Scientist: An arginine in a loop of the target is met by a helix, a loop and another helix of this 74-residue minibinder. The target is PsbP domain-containing protein 2, chloroplastic, from Arabidopsis thaliana.

The target sequence is MEELQRYTDSNNGFTLLIPSSYTKVEKAGANALFEELNNGSNNIGVVVSPVRIKSLDQFGSPQFVADKLINAEKRKESTKEAEVVSVGERAGLGQQVYEFEYKIDSTRGGIKRVFSAAFVSSNKLYLLNVVHSDKPENPLDSSTRMSLEQVLHSFDALPLT

The starting binder is MMTKKEKLEKLKEKLEKFIKFAENFDEDGDKIDEFAKELNEIIDDDDDDDEIKELYLEAIFYALVLKSYYQRLQ

Predicted starting complex, target first:
Amino acid sequence: MEELQRYTDSNNGFTLLIPSSYTKVEKAGANALFEELNNGSNNIGVVVSPVRIKSLDQFGSPQFVADKLINAEKRKESTKEAEVVSVGERAGLGQQVYEFEYKIDSTRGGIKRVFSAAFVSSNKLYLLNVVHSDKPENPLDSSTRMSLEQVLHSFDALPLT
Amino acid sequence: MMTKKEKLEKLKEKLEKFIKFAENFDEDGDKIDEFAKELNEIIDDDDDDDEIKELYLEAIFYALVLKSYYQRLQ
């Protein structure tokens, strides 16, 4: 199993574990992007936006949010197929974190597995997308899947102060 | 003071225009952030109406999914 290192983003207010084979893209702006060395189609990205809500659970269930995420994916021209594989939630630091797994068949790079998480903290909505190829001829192996699940489960807000 | 009907109409109009814009625009994270800001100007902090929340959530997640997609293309 690959070694993971914690990345903390004080400017954007989140933290997660990143596999040591991934490198941060220097020009990601206010958001964060990490690409697997020599294979940028495998990547980990965080985007953040101000919102007028205090929490996701007061706004919708994990399944309701999953439906909105998958519909947004399906609107992209490159997406041939998109399917929710699993939906869940866990406690984060002071908020619930919704977690998703979905599968995308894209004209840009083929079949991909996506591990995604969302939470609201301090009136900001955070979205994590861990994207990895999952083609029939070279499927996502279980060791790699375990590492990416650690990334997913580590995604959280920073403590206040 | 916007009514529920006015809020729904504005949210729907903004989302529909943004979807059409996104079909043909070059990468521009600033326009995605501007769309999100406009959505936040329509909704109030204490809105608890299910129709308003559903449409807002759809629109804001669409913006974030696009932002994530275009971030990765750069």

How do they fit together?

Colleague: Every structure and outcome here is a model's prediction, and none is a laboratory measurement. That arginine is Arg52. The binder's third helix makes most of the interface, lying across target strands bearing Val47, Leu125 and Leu127, and helices bearing Phe59, Phe64, Lys68 and Arg75. Each design is compared with its parent, the best so far.

Scientist: What does p.Lys53Glu/p.Glu54Trp/p.Ser68Ile do, all in the third helix?

Colleague: The design is far less likely to bind, by the model. In the parent, binder Lys53 hydrogen-bonds to the backbone of target Gln58, binder Glu54 pairs with target Lys68, and binder Ser68 hydrogen-bonds to target Asn129. Tryptophan cannot keep that salt bridge, nor isoleucine the serine's bond, which may matter. But no reliable placement emerges, and no single swap can be blamed.

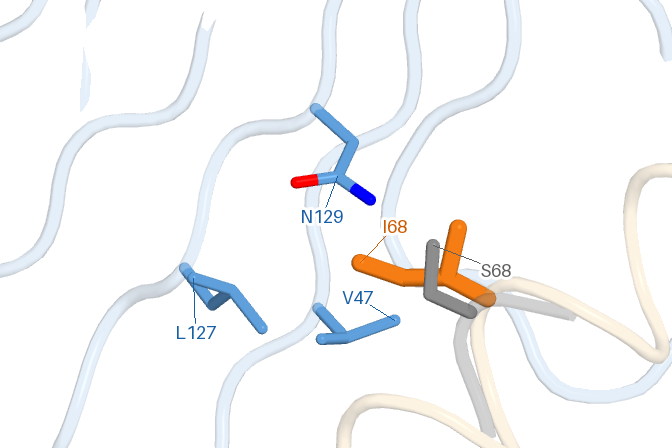
The swap p.Ser68Ile, with the old side chain gray, the new one orange, and target Val47, Leu127 and Asn129 blue. In every panel, a dashed line is a polar contact in that particular model; the text follows the consensus of the predictions, so the two can differ.

Scientist: And p.Ile19Ser/p.Glu54Tyr/p.Leu57Trp, in the first and third helices?

Colleague: It is predicted to bind more weakly. Binder Ser19 hydrogen-bonds to target Arg75, where isoleucine rested, and binder Tyr54 trades the Lys68 salt bridge for contact with target Phe59. Binder Leu57 lay against target Phe59 and Phe64; tryptophan leaves Phe64 and reaches Ile53, Leu56, Val120 and Leu125. Its bulk may displace neighbours, since binder Lys53 loses its contacts, though the swaps aren't separated.

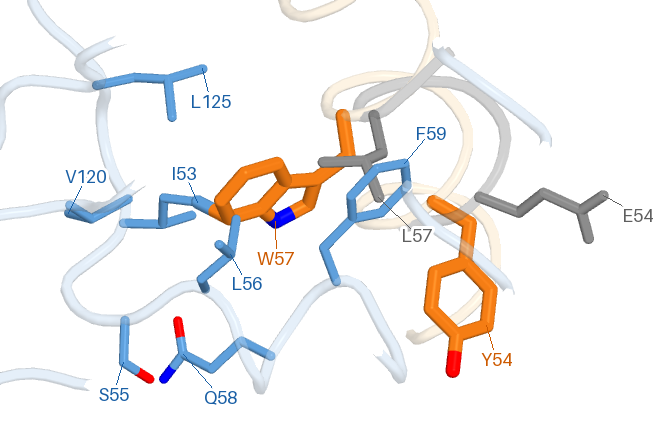
The swaps p.Leu57Trp/p.Glu54Tyr, with target Ile53, Leu56, Phe59, Val120 and Leu125.

Scientist: What about p.Leu64Lys alone, midway along the third helix?

Colleague: The modelled interface deteriorates sharply. Binder Leu64 sits on target Val47, Ser49, Leu125 and Leu127. Lysine hydrogen-bonds to that serine but leaves both leucines, while binder Ile60 loses target Val51 and Leu125. A hydrogen bond is probably poor compensation for placing a charge on this greasy surface.

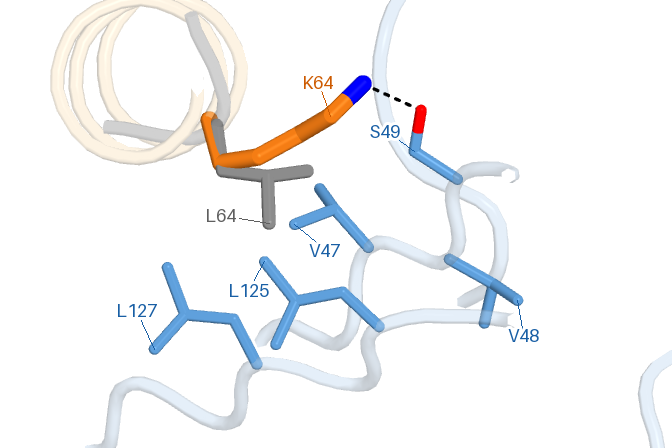
The swap p.Leu64Lys, with target Val47, Ser49, Leu125 and Leu127.

Scientist: How does p.Glu58Asp fare, in the same helix?

Colleague: The design is less likely to bind, by the model. Binder Glu58 lies against target Lys68 and forms a salt bridge with target Arg75. Aspartate, one carbon shorter, pairs with Lys68 instead, and binder Ile19 also loses Arg75. Reach seems to matter here as well as charge.

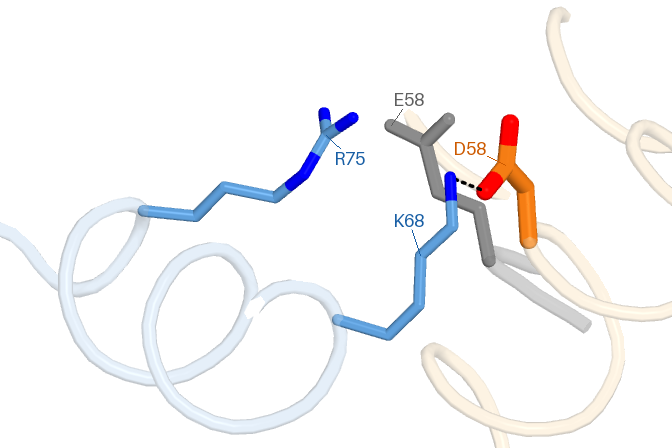
The swap p.Glu58Asp, with target Lys68 and Arg75.

Scientist: And p.Tyr69Gln, toward that helix's end?

Colleague: Predicted binding is essentially unchanged, so the parent stays. Binder Tyr69 leans on target Lys76 and hydrogen-bonds to target Arg108. Glutamine keeps the lysine contact and bonds to target Glu73 instead, so one polar partner apparently substitutes for another.

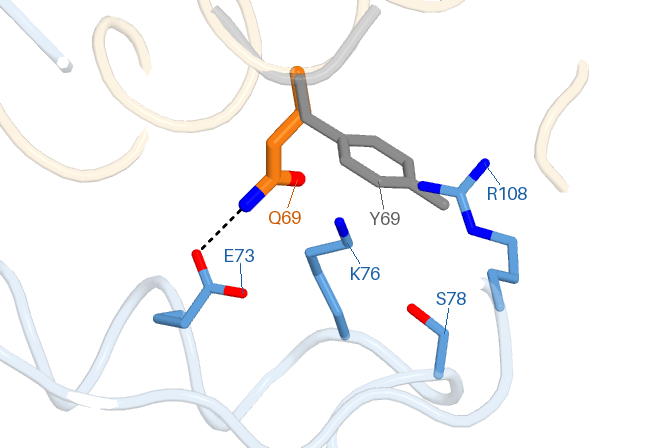
The swap p.Tyr69Gln, with target Glu73, Lys76 and Arg108.

Scientist: What happens with p.Tyr56Asp/p.Ile60Trp, a helical turn apart?

Colleague: By the model, binding becomes much less likely. Binder Tyr56 had hydrogen-bonded to the target's Arg52 backbone and covered its Ile53 and Phe59, while binder Ile60 fitted against target Val51 and Leu125. The model cannot settle on an arrangement for this design. Losing the aromatic cover, crowding the hydrophobic patch, or both could be responsible.

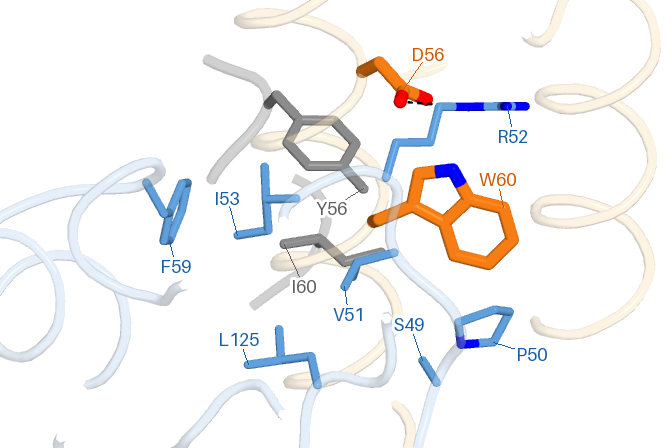
The swaps p.Ile60Trp/p.Tyr56Asp, with target Val51, Arg52, Ile53, Phe59 and Leu125.

Scientist: And p.Asn40Glu/p.Tyr62Phe, in the second and third helices?

Colleague: It is predicted to bind far more weakly. Binder Asn40 hydrogen-bonds to the backbone of target Pro50; glutamate, with no side-chain donor, loses that bond but still holds target Arg52. Binder Phe62 keeps tyrosine's contacts with target Ala72 and Arg75. That points toward position 40, without excluding a role for the missing hydroxyl.

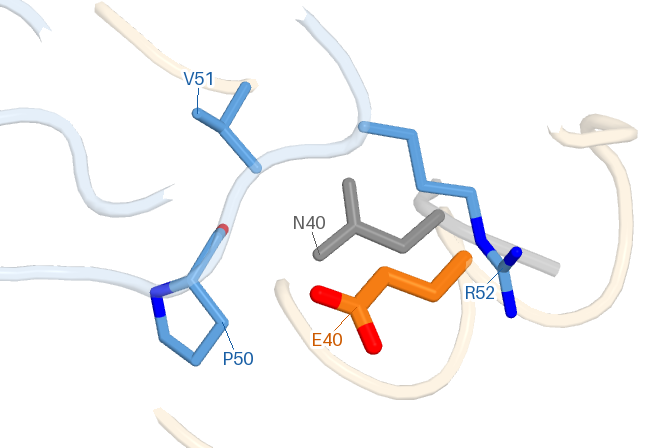
The swap p.Asn40Glu, with target Pro50, Val51 and Arg52.

Scientist: What does p.Lys67Leu do in the third helix?

Colleague: The modelled interface deteriorates. Binder Lys67 runs along target Val47 and hydrogen-bonds to the backbone of target Val48. Leucine keeps only the nonpolar contact, and the backbone bonds from binder Asn40 and Ile43 to target Arg52 also disappear. The lysine's amine plausibly helps fasten the helix to the strand.

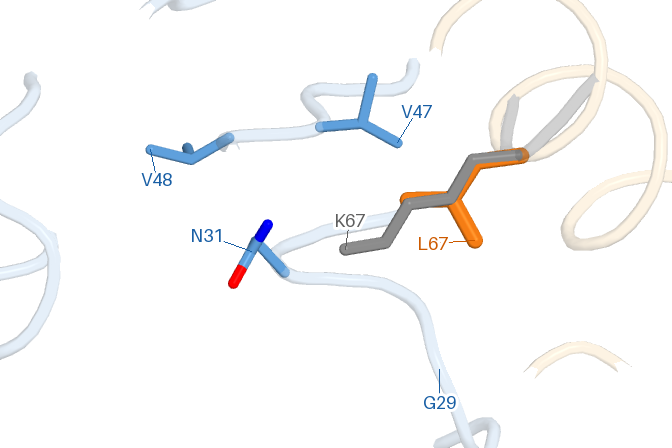
The swap p.Lys67Leu, with target Asn31, Val47 and Val48.

Scientist: How about p.Glu54Trp/p.Tyr69Thr, near opposite ends of that helix?

Colleague: This design is predicted to bind more weakly. Binder Trp54 still touches target Phe64 but gives up the salt bridge to target Lys68. Binder Thr69 hydrogen-bonds to target Lys76 rather than Arg108, and the hold on target Arg52 loosens. Every design replacing binder Glu54 so far has suffered, suggesting its charge helps, though each carries other swaps.

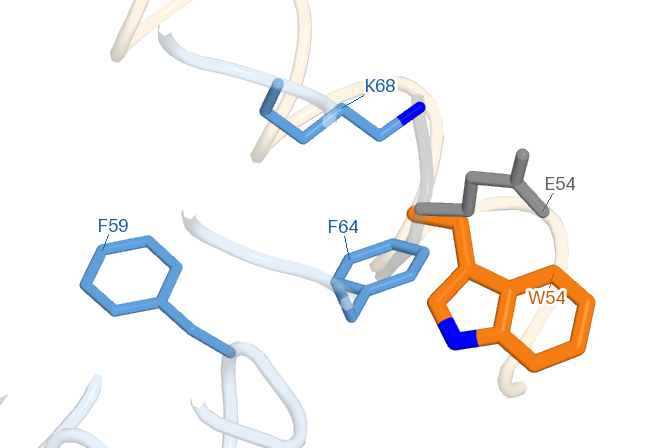
The swap p.Glu54Trp, with target Phe59, Phe64 and Lys68.

Scientist: And p.Asp45Glu/p.Leu57Ala/p.Tyr62Gln, in the third helix and the loop before it?

Colleague: It is predicted to bind more tightly and becomes the parent. Binder Glu45 pairs with target Lys54, where aspartate paired with Arg52. Binder Ala57 still touches target Phe59 and Phe64, and binder Phe61 gains target Phe59 and Lys68, perhaps because alanine leaves room. Binder Gln62 keeps target Ala72 but loses Arg75, as does binder Glu58. The credit can't be assigned to one swap.

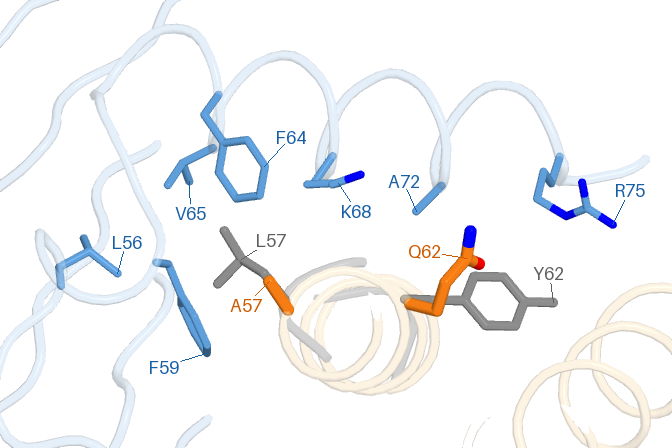
The swaps p.Leu57Ala/p.Tyr62Gln, with target Phe59, Phe64, Lys68, Ala72 and Arg75.

Scientist: On that parent, what of p.Lys12Ala/p.Ala36Ile/p.Leu64Lys, one in each helix?

Colleague: The design is far less likely to bind, by the model, and has no dependable docked position. In the parent, binder Lys12 makes no lasting target contact and binder Ala36 only grazes target Ser49. Lysine replacing binder Leu64 on the hydrophobic strands is the likeliest cause, given its effect alone, though the others may contribute.

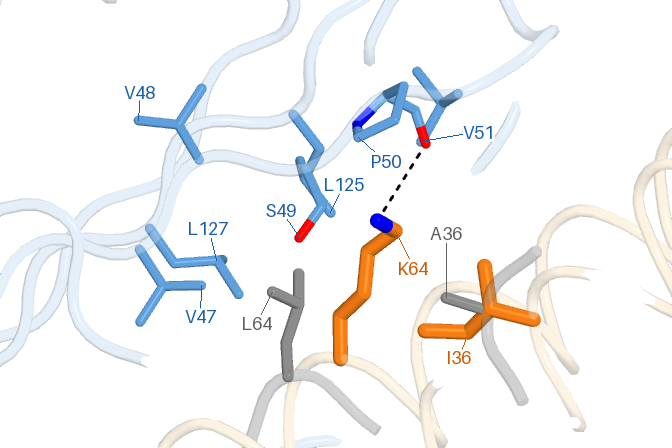
The swaps p.Leu64Lys/p.Ala36Ile, with target Val47, Ser49, Pro50, Leu125 and Leu127.

Scientist: And p.Ile43Val/p.Leu64Lys, in the loop and third helix?

Colleague: The modelled interface deteriorates greatly. Binder Val43 holds target Arg52 as isoleucine did. Binder Lys64 stays against target Val47, Leu125 and Leu127, hydrogen-bonding to Ser49 and the backbones of Val47 and Leu125, while binder Glu54 loses its salt bridge. Even those new bonds apparently fail to repay stripping water from a charge.

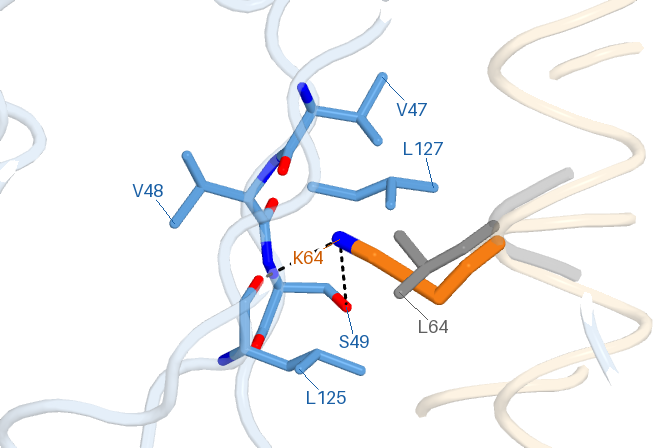
The swap p.Leu64Lys, with target Val47, Val48, Ser49, Leu125 and Leu127.

Scientist: What about p.Gly29Lys/p.Leu73Asn, in the second and third helices?

Colleague: The modelled interface improves slightly, and both swaps carry forward. Binder Lys29 reaches the target's loop residue Gly29, where the binder's glycine had no stable contact. Binder Leu73 just brushed target Arg108, and asparagine has no regular partner. Binder Arg72 also gains target Val131. These peripheral changes don't reveal which swap helps.

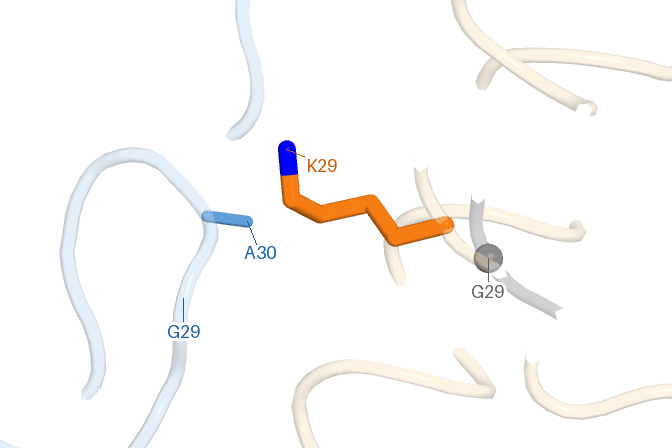
The binder swap p.Gly29Lys, with target Gly29 and Ala30.

Scientist: And p.Gln62Tyr, returning that third-helix position to its starting residue?

Colleague: It is predicted to bind more tightly and becomes the parent. Glutamine touched only target Ala72, while tyrosine also lies against target Arg75. Binder Glu58 switches its salt bridge from target Lys68 back to Arg75, and binder Ile60 gains target Phe59 and Leu125. The ring may steady the arginine, which suggests the earlier triple swap gained despite its glutamine.

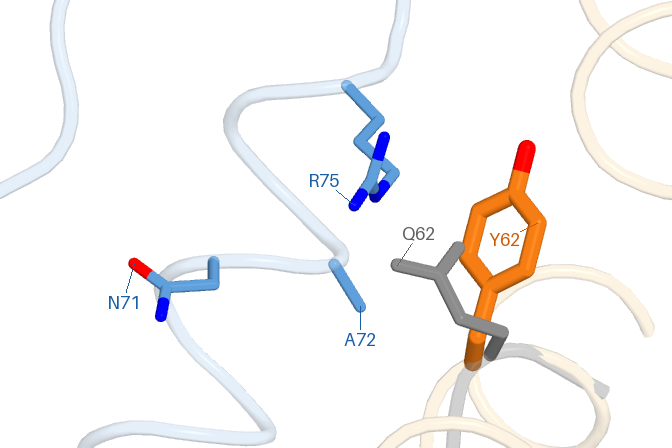
The swap p.Gln62Tyr, with target Asn71, Ala72 and Arg75.

Scientist: Which design is best overall?

Colleague: That one, which carries p.Gly29Lys/p.Asp45Glu/p.Leu57Ala/p.Leu73Asn relative to the start. It is far more likely to bind than the starting design, by the model, and its interface is confidently predicted.

Its sequence is MMTKKEKLEKLKEKLEKFIKFAENFDEDKDKIDEFAKELNEIIDEDDDDDEIKELYAEAIFYALVLKSYYQRNQ

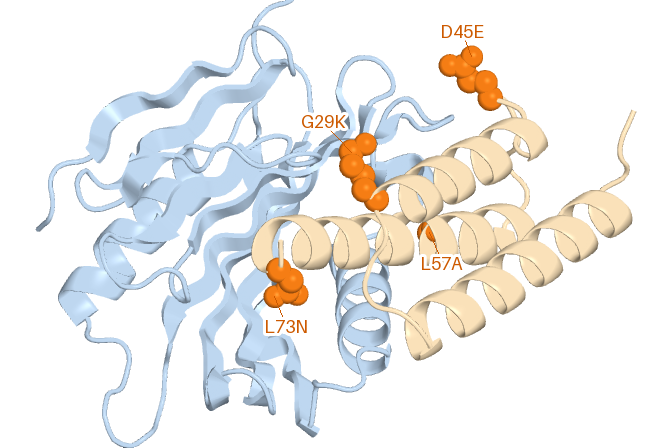
The whole final complex, with the target pale blue, the binder pale orange, and side chains differing from the start as orange spheres.

Scientist: So what does this target want from a binder?

Colleague: The predictions favor a hydrophobic centre of binder Ile60, Phe61 and Leu64 over target Phe59, Val47 and the strand leucines, flanked by Tyr56 and Tyr62. Around it, they favor binder Glu54 and Glu58 reaching target Lys68 and Arg75, and donors at binder Asn40 and Lys67 for the target's backbone. On the binder, small Ala57 and loop Glu45 are favored together, Lys29 with Asn73 adds a little, and position 69 accepts tyrosine or glutamine. The predictions disfavor lysine at 64, a shorter acid at 58 and leucine at 67. They also disfavor every design with tryptophan at 54, 57 or 60, although those swaps never appear alone.